The target is a SiaC family regulatory phosphoprotein domain-containing protein from Bacteroidota: MTENLIIEGSGKTPTIKLYSETGSVEISGKSIPENSIGFYQPVYSWIDNYAAKPSTKTEIKIQLEYFNTSSSKCLLDIFRKFETIKKAGKSDIEVLWHYEADDEDMMEAGDDYNSLVDLTFRLIKI

The starting binder is a nanobody: QVQLVESGGGLVQAGGSLRLSCAASGFTDSIRIMAWYRQAPGKQRELVAAITRFGITDYADFVKGRFTISRGNAKNTVYLQMNSLSVEDTAVYYCATHTGGIYSESYAYWGQGTQVTVSS

A model of the two together, with the target as the first chain:
């Protein structure tokens, strides 16, 4: 059983909450780490372990105020890992992409990820 | 009514560089992704790189950091900077646009292609 991963956010790094029993995944806050690959490495490792026996449903909540270019590549890698789980038929996966009503750039970013990966996205105005 | 014109192909020695350009014209407001594909003789056409409207990029595994996709000042131009070329990169390179997701069965517009030939 994959243990839960919880990382408390900062002014430069998002809050991460990954719960294996419920298939609950949360990335929220700001993502401008100086070393994006290093910051997200525990998340990649968690997903790789989770993929062996995932929850039958996985819900991925994204609620970011901002993310930099290196984080955008890390997010794509995260979605690719979940896409692999979906394609293996192991979990029903949905991405809940949250955006502020006046943040058209964040809404468009969610739509862009939806166009690049074969996961179900719901764009949620807040 | 979208038209795509590729340029920048040619003959280059192994280890060399080329920069491909693609200009889209016509009715472009439904384009979600601009991409480069390639097709070597006897092989299926394969994705090389893609870039979205927001600028999110994706690359095939064989690129291994050698190529960079980018957009010009106008959103209807895309470039492919190809460095450290090898003979395995020899192919016709096609610019394409997608009105849906890159993996969905979506309507796409294709350019005529530009030949890239890498000599030993």
């Amino acid at each position: 059983m994959t243990e839960n991963l919880i990382i408390e956010g900062s002014g430069k790094t998002p809050t991460i909450k990954l719960y294996s029993e419920t298939g609950s995944v949360e990335i929220s806050g700001k993502s401008i780490p100086e070393n994006s690959i290093g910051f997200y490495q525990p998340v990649y490792s968690w997903i790789d372990n989770y993929a062996a026996k995932p929850s039958t449903k996985t819900e991925i909540k994204i609620q970011l105020e901002y993310f930099n270019t290196s984080s955008s590549k890390c997010l794509l890698d995260i979605f690719r890992k979940f896409e692999t789980i979906k394609k293996a038929g192991k979990s029903d996966i949905e991405v809940l992409w949250h955006y502020e009503a006046d943040d058209e750039d964040m809404m468009e970013a969610g739509d862009d990820y939806n166009s690049l990966v074969d996961l179900t996205f719901r764009l949620i105005k807040i | 009514q979208v038209q795509l014109v590729e340029s920048g192909g040619g003959l280059v020695q192994a280890g060399g560089s080329l920069r491909l350009s693609c200009a889209a014209s016509g009715f472009t407001d439904s384009i979600r992704i601009m991409a480069w594909y390639r097709q070597a003789p006897g092989k299926q056409r394969e994705l090389v790189a893609a870039i979205t409207r927001f600028g999110i990029t994706d690359y095939a595994d064989f690129v291994k950091g050698r190529f960079t996709i980018s957009r010009g000042n106008a959103k209807n131009t895309v470039y492919l900077q190809m460095n450290s070329l090898s003979v395995e990169d020899t192919a016709v390179y096609y610019c394409a646009t997608h009105t849906g997701g890159i993996y969905s069965e979506s309507y796409a517009y294709w350019g005529q292609g530009t030949q890239v030939t890498v000599s030993s």

The target site is mostly helical, with an acidic stretch (Asp105, Glu108, Asp111, Asp112) beside hydrophobic side chains (Phe67, Leu76, Tyr113, Leu116). The nanobody meets it through Arg32 and Ile33 in CDR1, Thr52, Arg53, Phe54, Ile56 and Asp58 in CDR2, and Ile102 and Tyr103 in CDR3, numbered sequentially along the chain. All structures and outcomes here are computed predictions, not measurements. Each variant is compared with the baseline, the best design so far.

What does Ile56Val do in the binder's CDR2? Predicted affinity falls sharply. Ile56 rests against the target's Tyr113 and Leu116, whereas the valine variant has no reliable modelled position on the target. Valine is one carbon shorter and may not reach far enough into this hydrophobic patch.

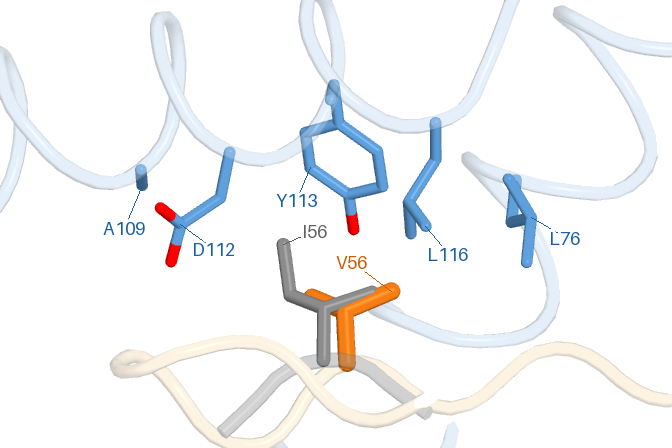
Ile56Val is shown with the old side chain in gray, the new one in orange, and target residues, including Tyr113 and Leu116, in blue. In every panel, a dashed line is a polar contact in that particular model; a bond that most other predictions lack is treated as absent in the text.

How do the binder changes Arg32Lys and Ile56Leu fare together? The variant ranks higher and becomes the baseline. Lys32 keeps the salt bridge to target Asp111 but loses arginine's hydrogen bond to that residue's backbone. Leu56 still meets target Tyr113 and Leu116 and adds Leu76, while binder Tyr103 trades its contact with Leu116 for hydrogen bonds to target Arg80 and Glu83. Neither change can be credited alone.

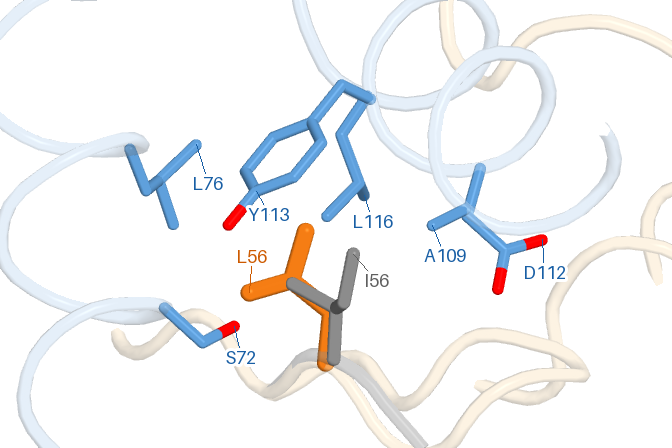
Ile56Leu is shown among target Leu76, Tyr113 and Leu116.

What happens when Thr52Gly removes a side chain from CDR2? Predicted affinity rises, and the change is carried forward. Threonine hydrogen-bonds to target Asp112 and lies against it and Leu116, while glycine only grazes Asp112. However, the backbones of binder Arg53, Gly55 and Leu56 now hydrogen-bond to Asp112. Removing the side chain probably lets the loop settle around the carboxylate.

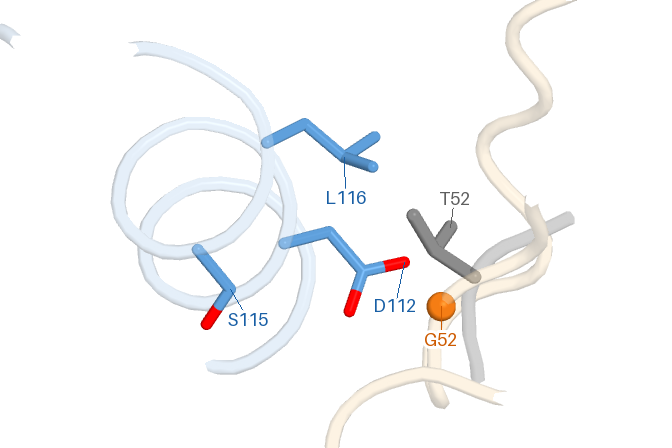
Thr52Gly appears beside target Asp112, Ser115 and Leu116.

Is Leu56His in the binder expected to help or hurt? It is expected to hurt badly. Leu56 sits against target Asp112 and Tyr113, with its backbone bonded to Asp112, but histidine yields no dependable model of the complex. A flat, polar ring seems a poor substitute for an aliphatic side chain here.

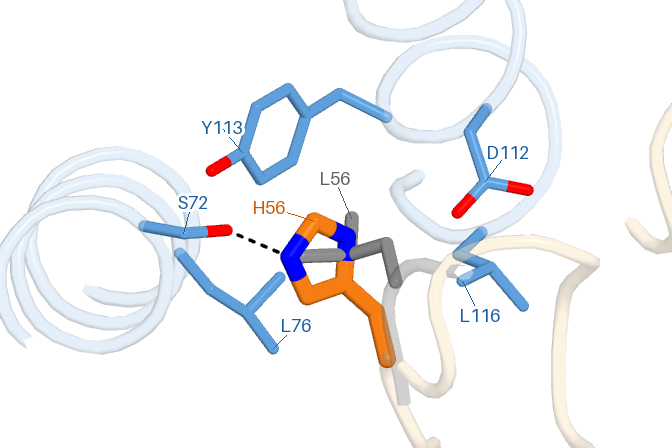
Leu56His is drawn with target Leu76, Asp112, Tyr113 and Leu116.

Where does the CDR2 variant Phe54Ile rank? It ranks far lower than the baseline. The ring spans target Asp105, Glu108, Ala109 and Asp112, while isoleucine reaches only Ala109 and Asp112. Binder Gly55 and Leu56 lose their backbone bonds to Asp112, and binder Ile102 leaves target Leu116. New salt bridges from binder Arg53 to target Asp111 and Asp112 do not compensate, suggesting that the ring both covers the helix and steadies the loop.

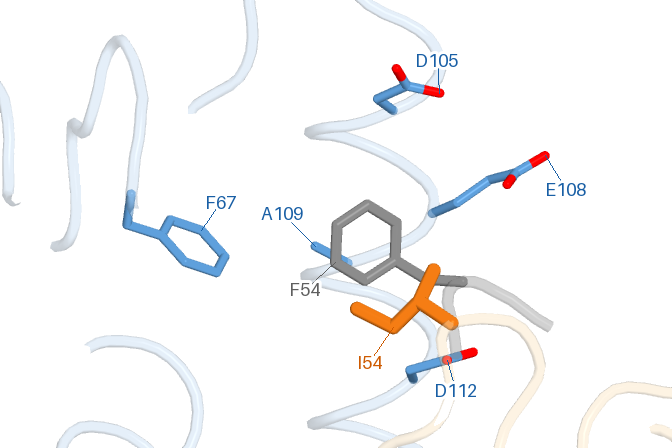
Phe54Ile is shown against target Asp105, Glu108, Ala109 and Asp112.

What follows when Leu56Lys puts a positive charge in CDR2? Predicted affinity falls steeply. Leucine's contacts with target Asp112 and Tyr113 give way to a complex that cannot be modelled with confidence. Although acidic residues lie nearby, this position probably faces a surface too hydrophobic for a charged group.

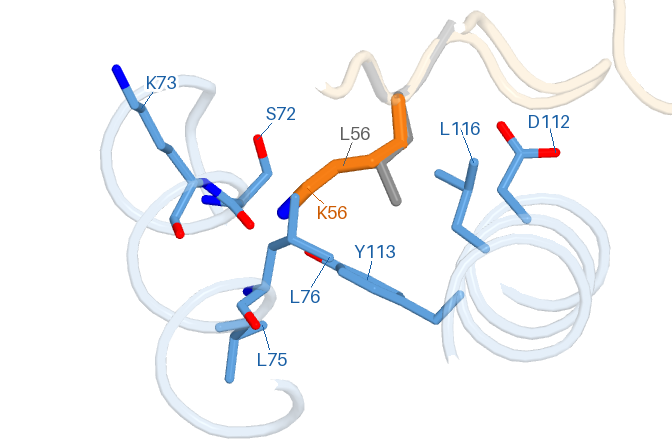
Leu56Lys is laid onto the baseline's pose, near target Leu76, Asp112, Tyr113 and Leu116.

How does the binder respond to Gly52His? The variant ranks much lower. Gly52 makes only glancing contact with target Asp112, and with histidine the binder's placement becomes uncertain. The ring likely crowds the space where the loop backbone approaches Asp112.

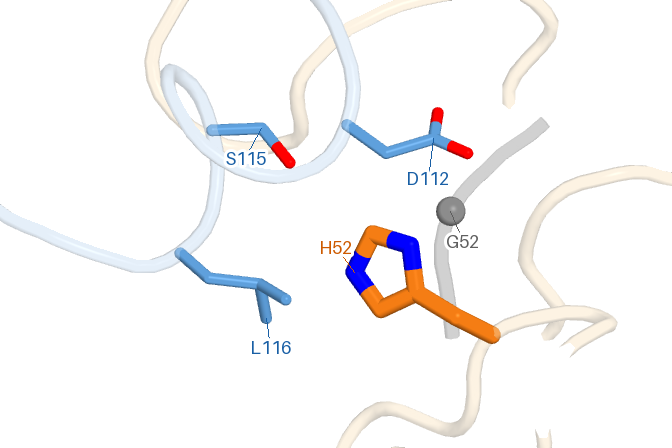
Gly52His appears with target Asp112, Ser115 and Leu116.

What comes of pairing Phe54Met with Thr57Gly in CDR2? The pair is expected to hurt. Met54 touches target Ala109 and Asp112 but lacks the ring's reach to Asp105 and Glu108, and binder position 57 only brushes target Leu76 either way. Binder Gly55 and Leu56 lose their backbone bonds to Asp112, and Leu56 stops packing against it. The pattern resembles Phe54Ile, though added flexibility from glycine could also contribute.

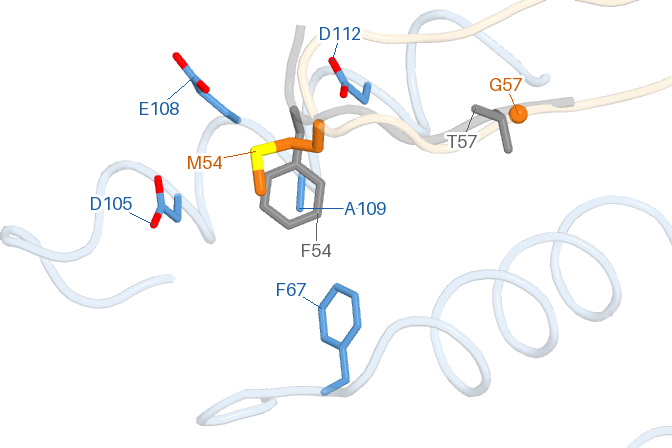
The Phe54Met, Thr57Gly variant is shown with target Asp105, Glu108, Ala109 and Asp112.

How does Gly52Lys in CDR2 compare with the baseline? It ranks far lower. Glycine lies just within reach of target Asp112, whereas the lysine variant finds no trustworthy placement. Lysine could in principle pair with an aspartate, but there appears to be too little room here for its long side chain.

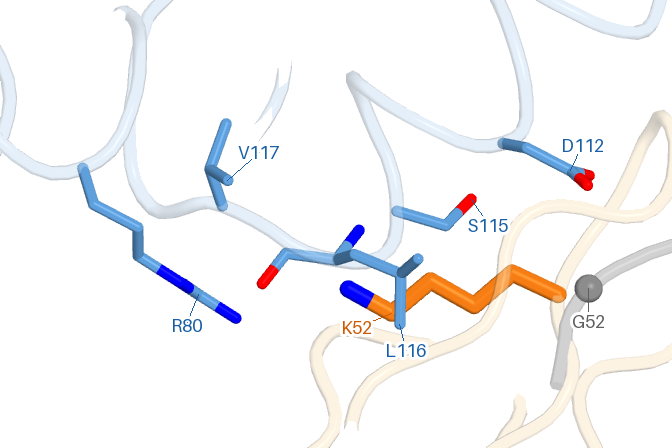
Gly52Lys is laid onto the baseline's pose, near target Asp112, Ser115 and Leu116.

Which way does Arg53Ile in the binder move predicted affinity? Predicted affinity falls. In the baseline, Arg53 forms a salt bridge with target Glu108. Isoleucine preserves the backbone hydrogen bond to target Asp112 but cannot pair with a charge, so the missing salt bridge is the likely cost.

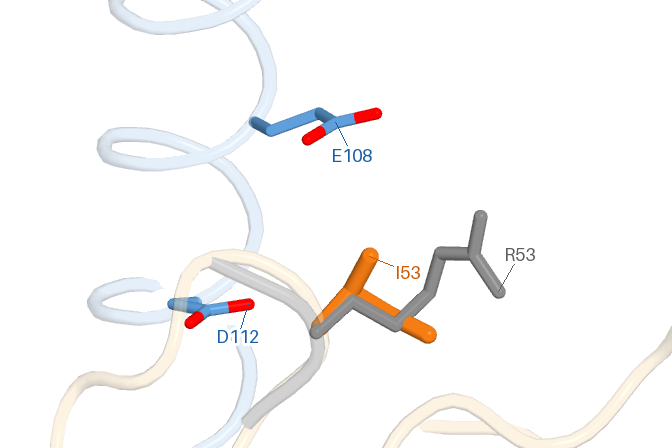
Arg53Ile is drawn beside target Glu108 and Asp112.

What is the effect of Lys32Asn in CDR1 together with Arg53Asn in CDR2? The combination is expected to hurt. Position 32 gives up its salt bridge to target Asp111 and keeps no lasting contact, while position 53 loses its salt bridge to target Glu108 but retains the backbone bond to Asp112. Binder Ile102 also comes away from target Leu116. Neutral amides probably suit this acidic stretch less well than positive charges, though the share of each change is unknown.

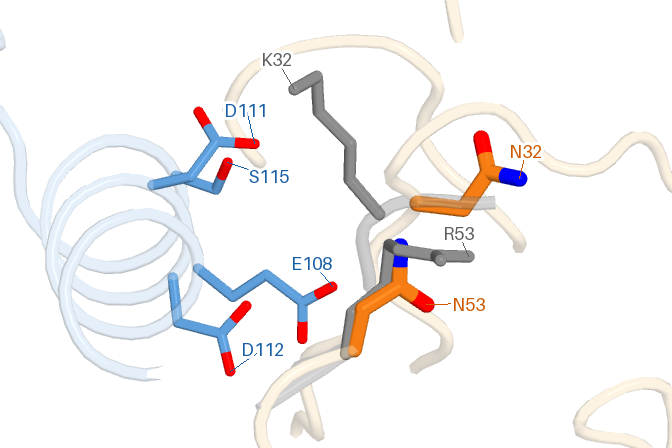
Arg53Asn and Lys32Asn are shown with target Glu108, Asp111, Asp112 and Ser115.

Where does Tyr103Phe in CDR3 leave the binder? Predicted affinity stays about the same, and the baseline keeps tyrosine. Both rings lie against target Val117 and Asp118, although phenylalanine loses the contact with Leu116. The hydroxyl group seems to add little in this setting.

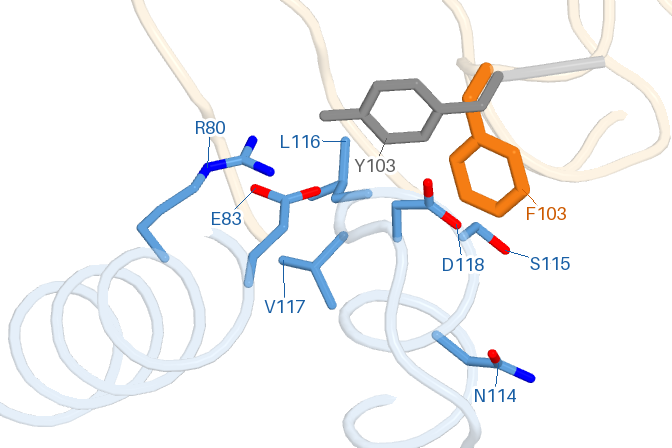
Tyr103Phe appears near target Arg80, Leu116, Val117 and Asp118.

What does Leu56Ile do in CDR2? It is expected to help, and the variant becomes the baseline. Isoleucine keeps leucine's contacts with target Asp112 and Tyr113, including the backbone bond to Asp112, and adds Phe67 and Leu116. Binder Phe54 meanwhile stops resting on Asp112. This restores the starting residue, but now in a loop with Gly52, where isoleucine's branching may fit the hydrophobic patch more closely than leucine's.

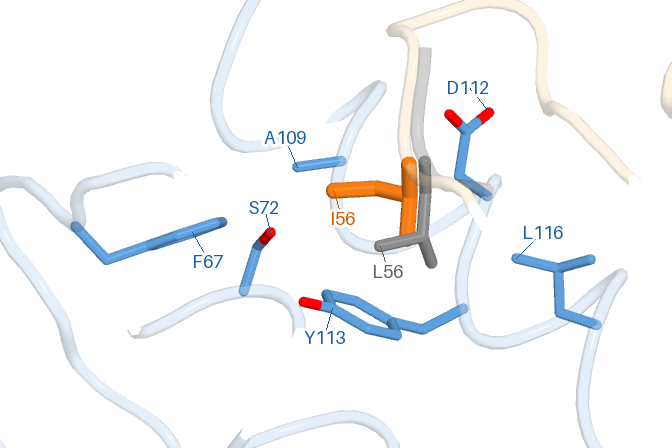
Leu56Ile is shown among target Phe67, Asp112, Tyr113 and Leu116.

How does Ile33Ser fare in CDR1? Predicted affinity falls by a wide margin. Isoleucine presses against target Ser115 and Leu116, which serine only skims, and the binder shifts on the target. Binder Phe54 exchanges target Asp105 and Ala109 for Asp111 and Asp112, while binder Ile56 loses target Phe67 and gains Ala109. The hydrophobic bulk of Ile33 probably helps hold CDR2 in register.

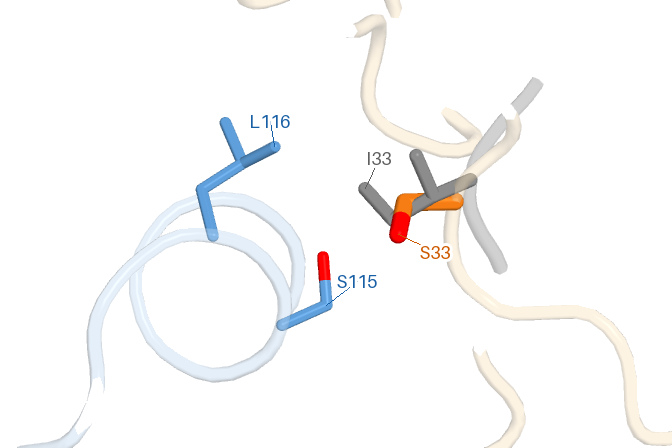
Ile33Ser is drawn next to target Ser115 and Leu116.

What results from combining Gly52Leu with Thr57Asn in CDR2? The variant ranks far lower. In the baseline, Gly52 and Thr57 make only light contact with target Asp112 and Leu76, respectively, and after the changes no reliable complex is predicted. Crowding at position 52 would agree with the histidine and lysine variants, but an effect of Asn57 cannot be excluded.

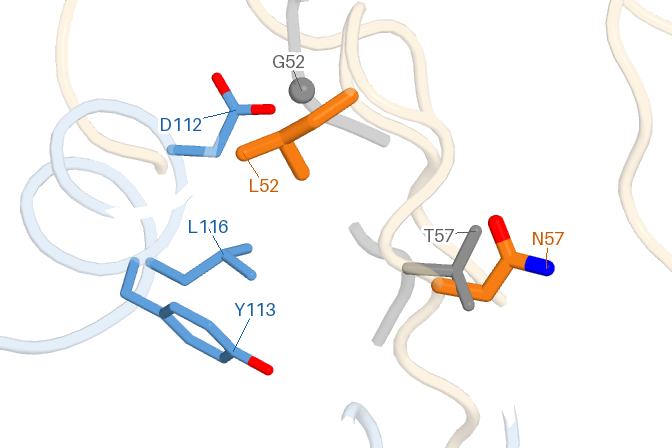
The Gly52Leu, Thr57Asn variant appears with target Asp112, Tyr113 and Leu116.

Is Ile56Phe in the binder expected to help or hurt? It is expected to hurt a great deal. Phenylalanine keeps the contacts with target Phe67, Asp112 and Tyr113 and the backbone bond to Asp112, gaining Ser72 and Ala109 but losing Leu116. Binder Phe54 also settles against Asp112 again. These contacts do not clearly explain so large a fall, though the rigid ring may fit the patch poorly.

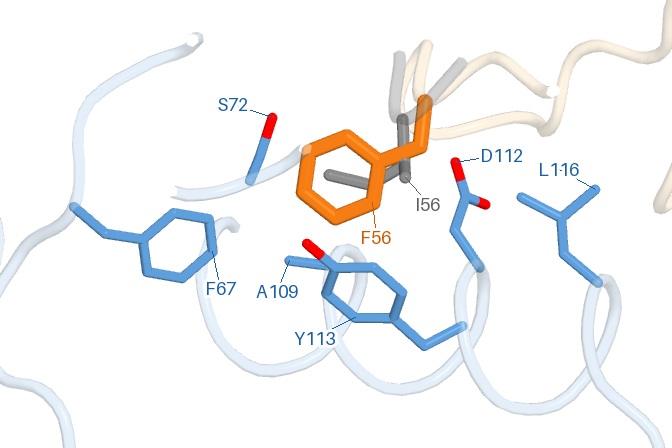
Ile56Phe is shown among target Phe67, Ser72, Ala109, Asp112, Tyr113 and Leu116.

The best design overall comes from the Leu56Ile variant and has this sequence: QVQLVESGGGLVQAGGSLRLSCAASGFTDSIKIMAWYRQAPGKQRELVAAIGRFGITDYADFVKGRFTISRGNAKNTVYLQMNSLSVEDTAVYYCATHTGGIYSESYAYWGQGTQVTVSS

It differs from the start only by Arg32Lys and Thr52Gly, since position 56 returns to isoleucine. It ranks far higher than the starting nanobody, and its interface is predicted with confidence.

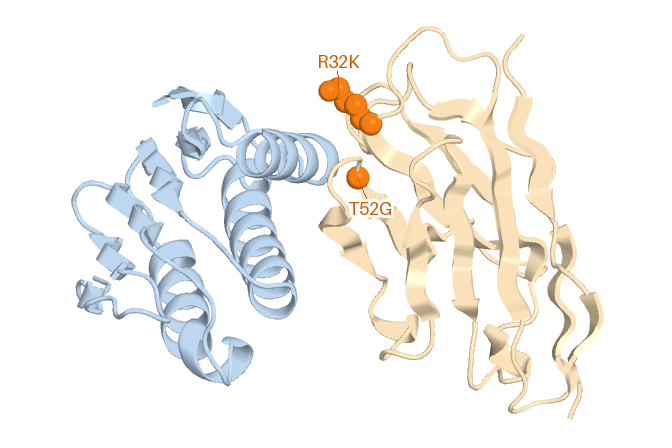
The final complex is shown with the target in pale blue, the binder in pale orange, and the changes Arg32Lys and Thr52Gly as orange spheres.

Against this target, the predictions favor a CDR2 loop whose backbone, from positions 53 to 56, hydrogen-bonds to target Asp112, with glycine at binder position 52 apparently making room. They favor phenylalanine at 54 to lie along the helix, isoleucine at 56 to meet target Phe67, Tyr113 and Leu116, and isoleucine at 33 against target Ser115 and Leu116. Positive side chains at binder positions 32 and 53 appear to suit the acidic stretch. Either tyrosine or phenylalanine serves at 103. Binder Asp58 pairs with target Arg80 and binder Ile102 makes a backbone bond with target Ser115, though neither is varied. The predictions disfavor bulk at 52, a shorter, aromatic or charged side chain at 56, loss of the ring at 54, a small polar residue at 33, and removal of the positive charges facing the acidic helix.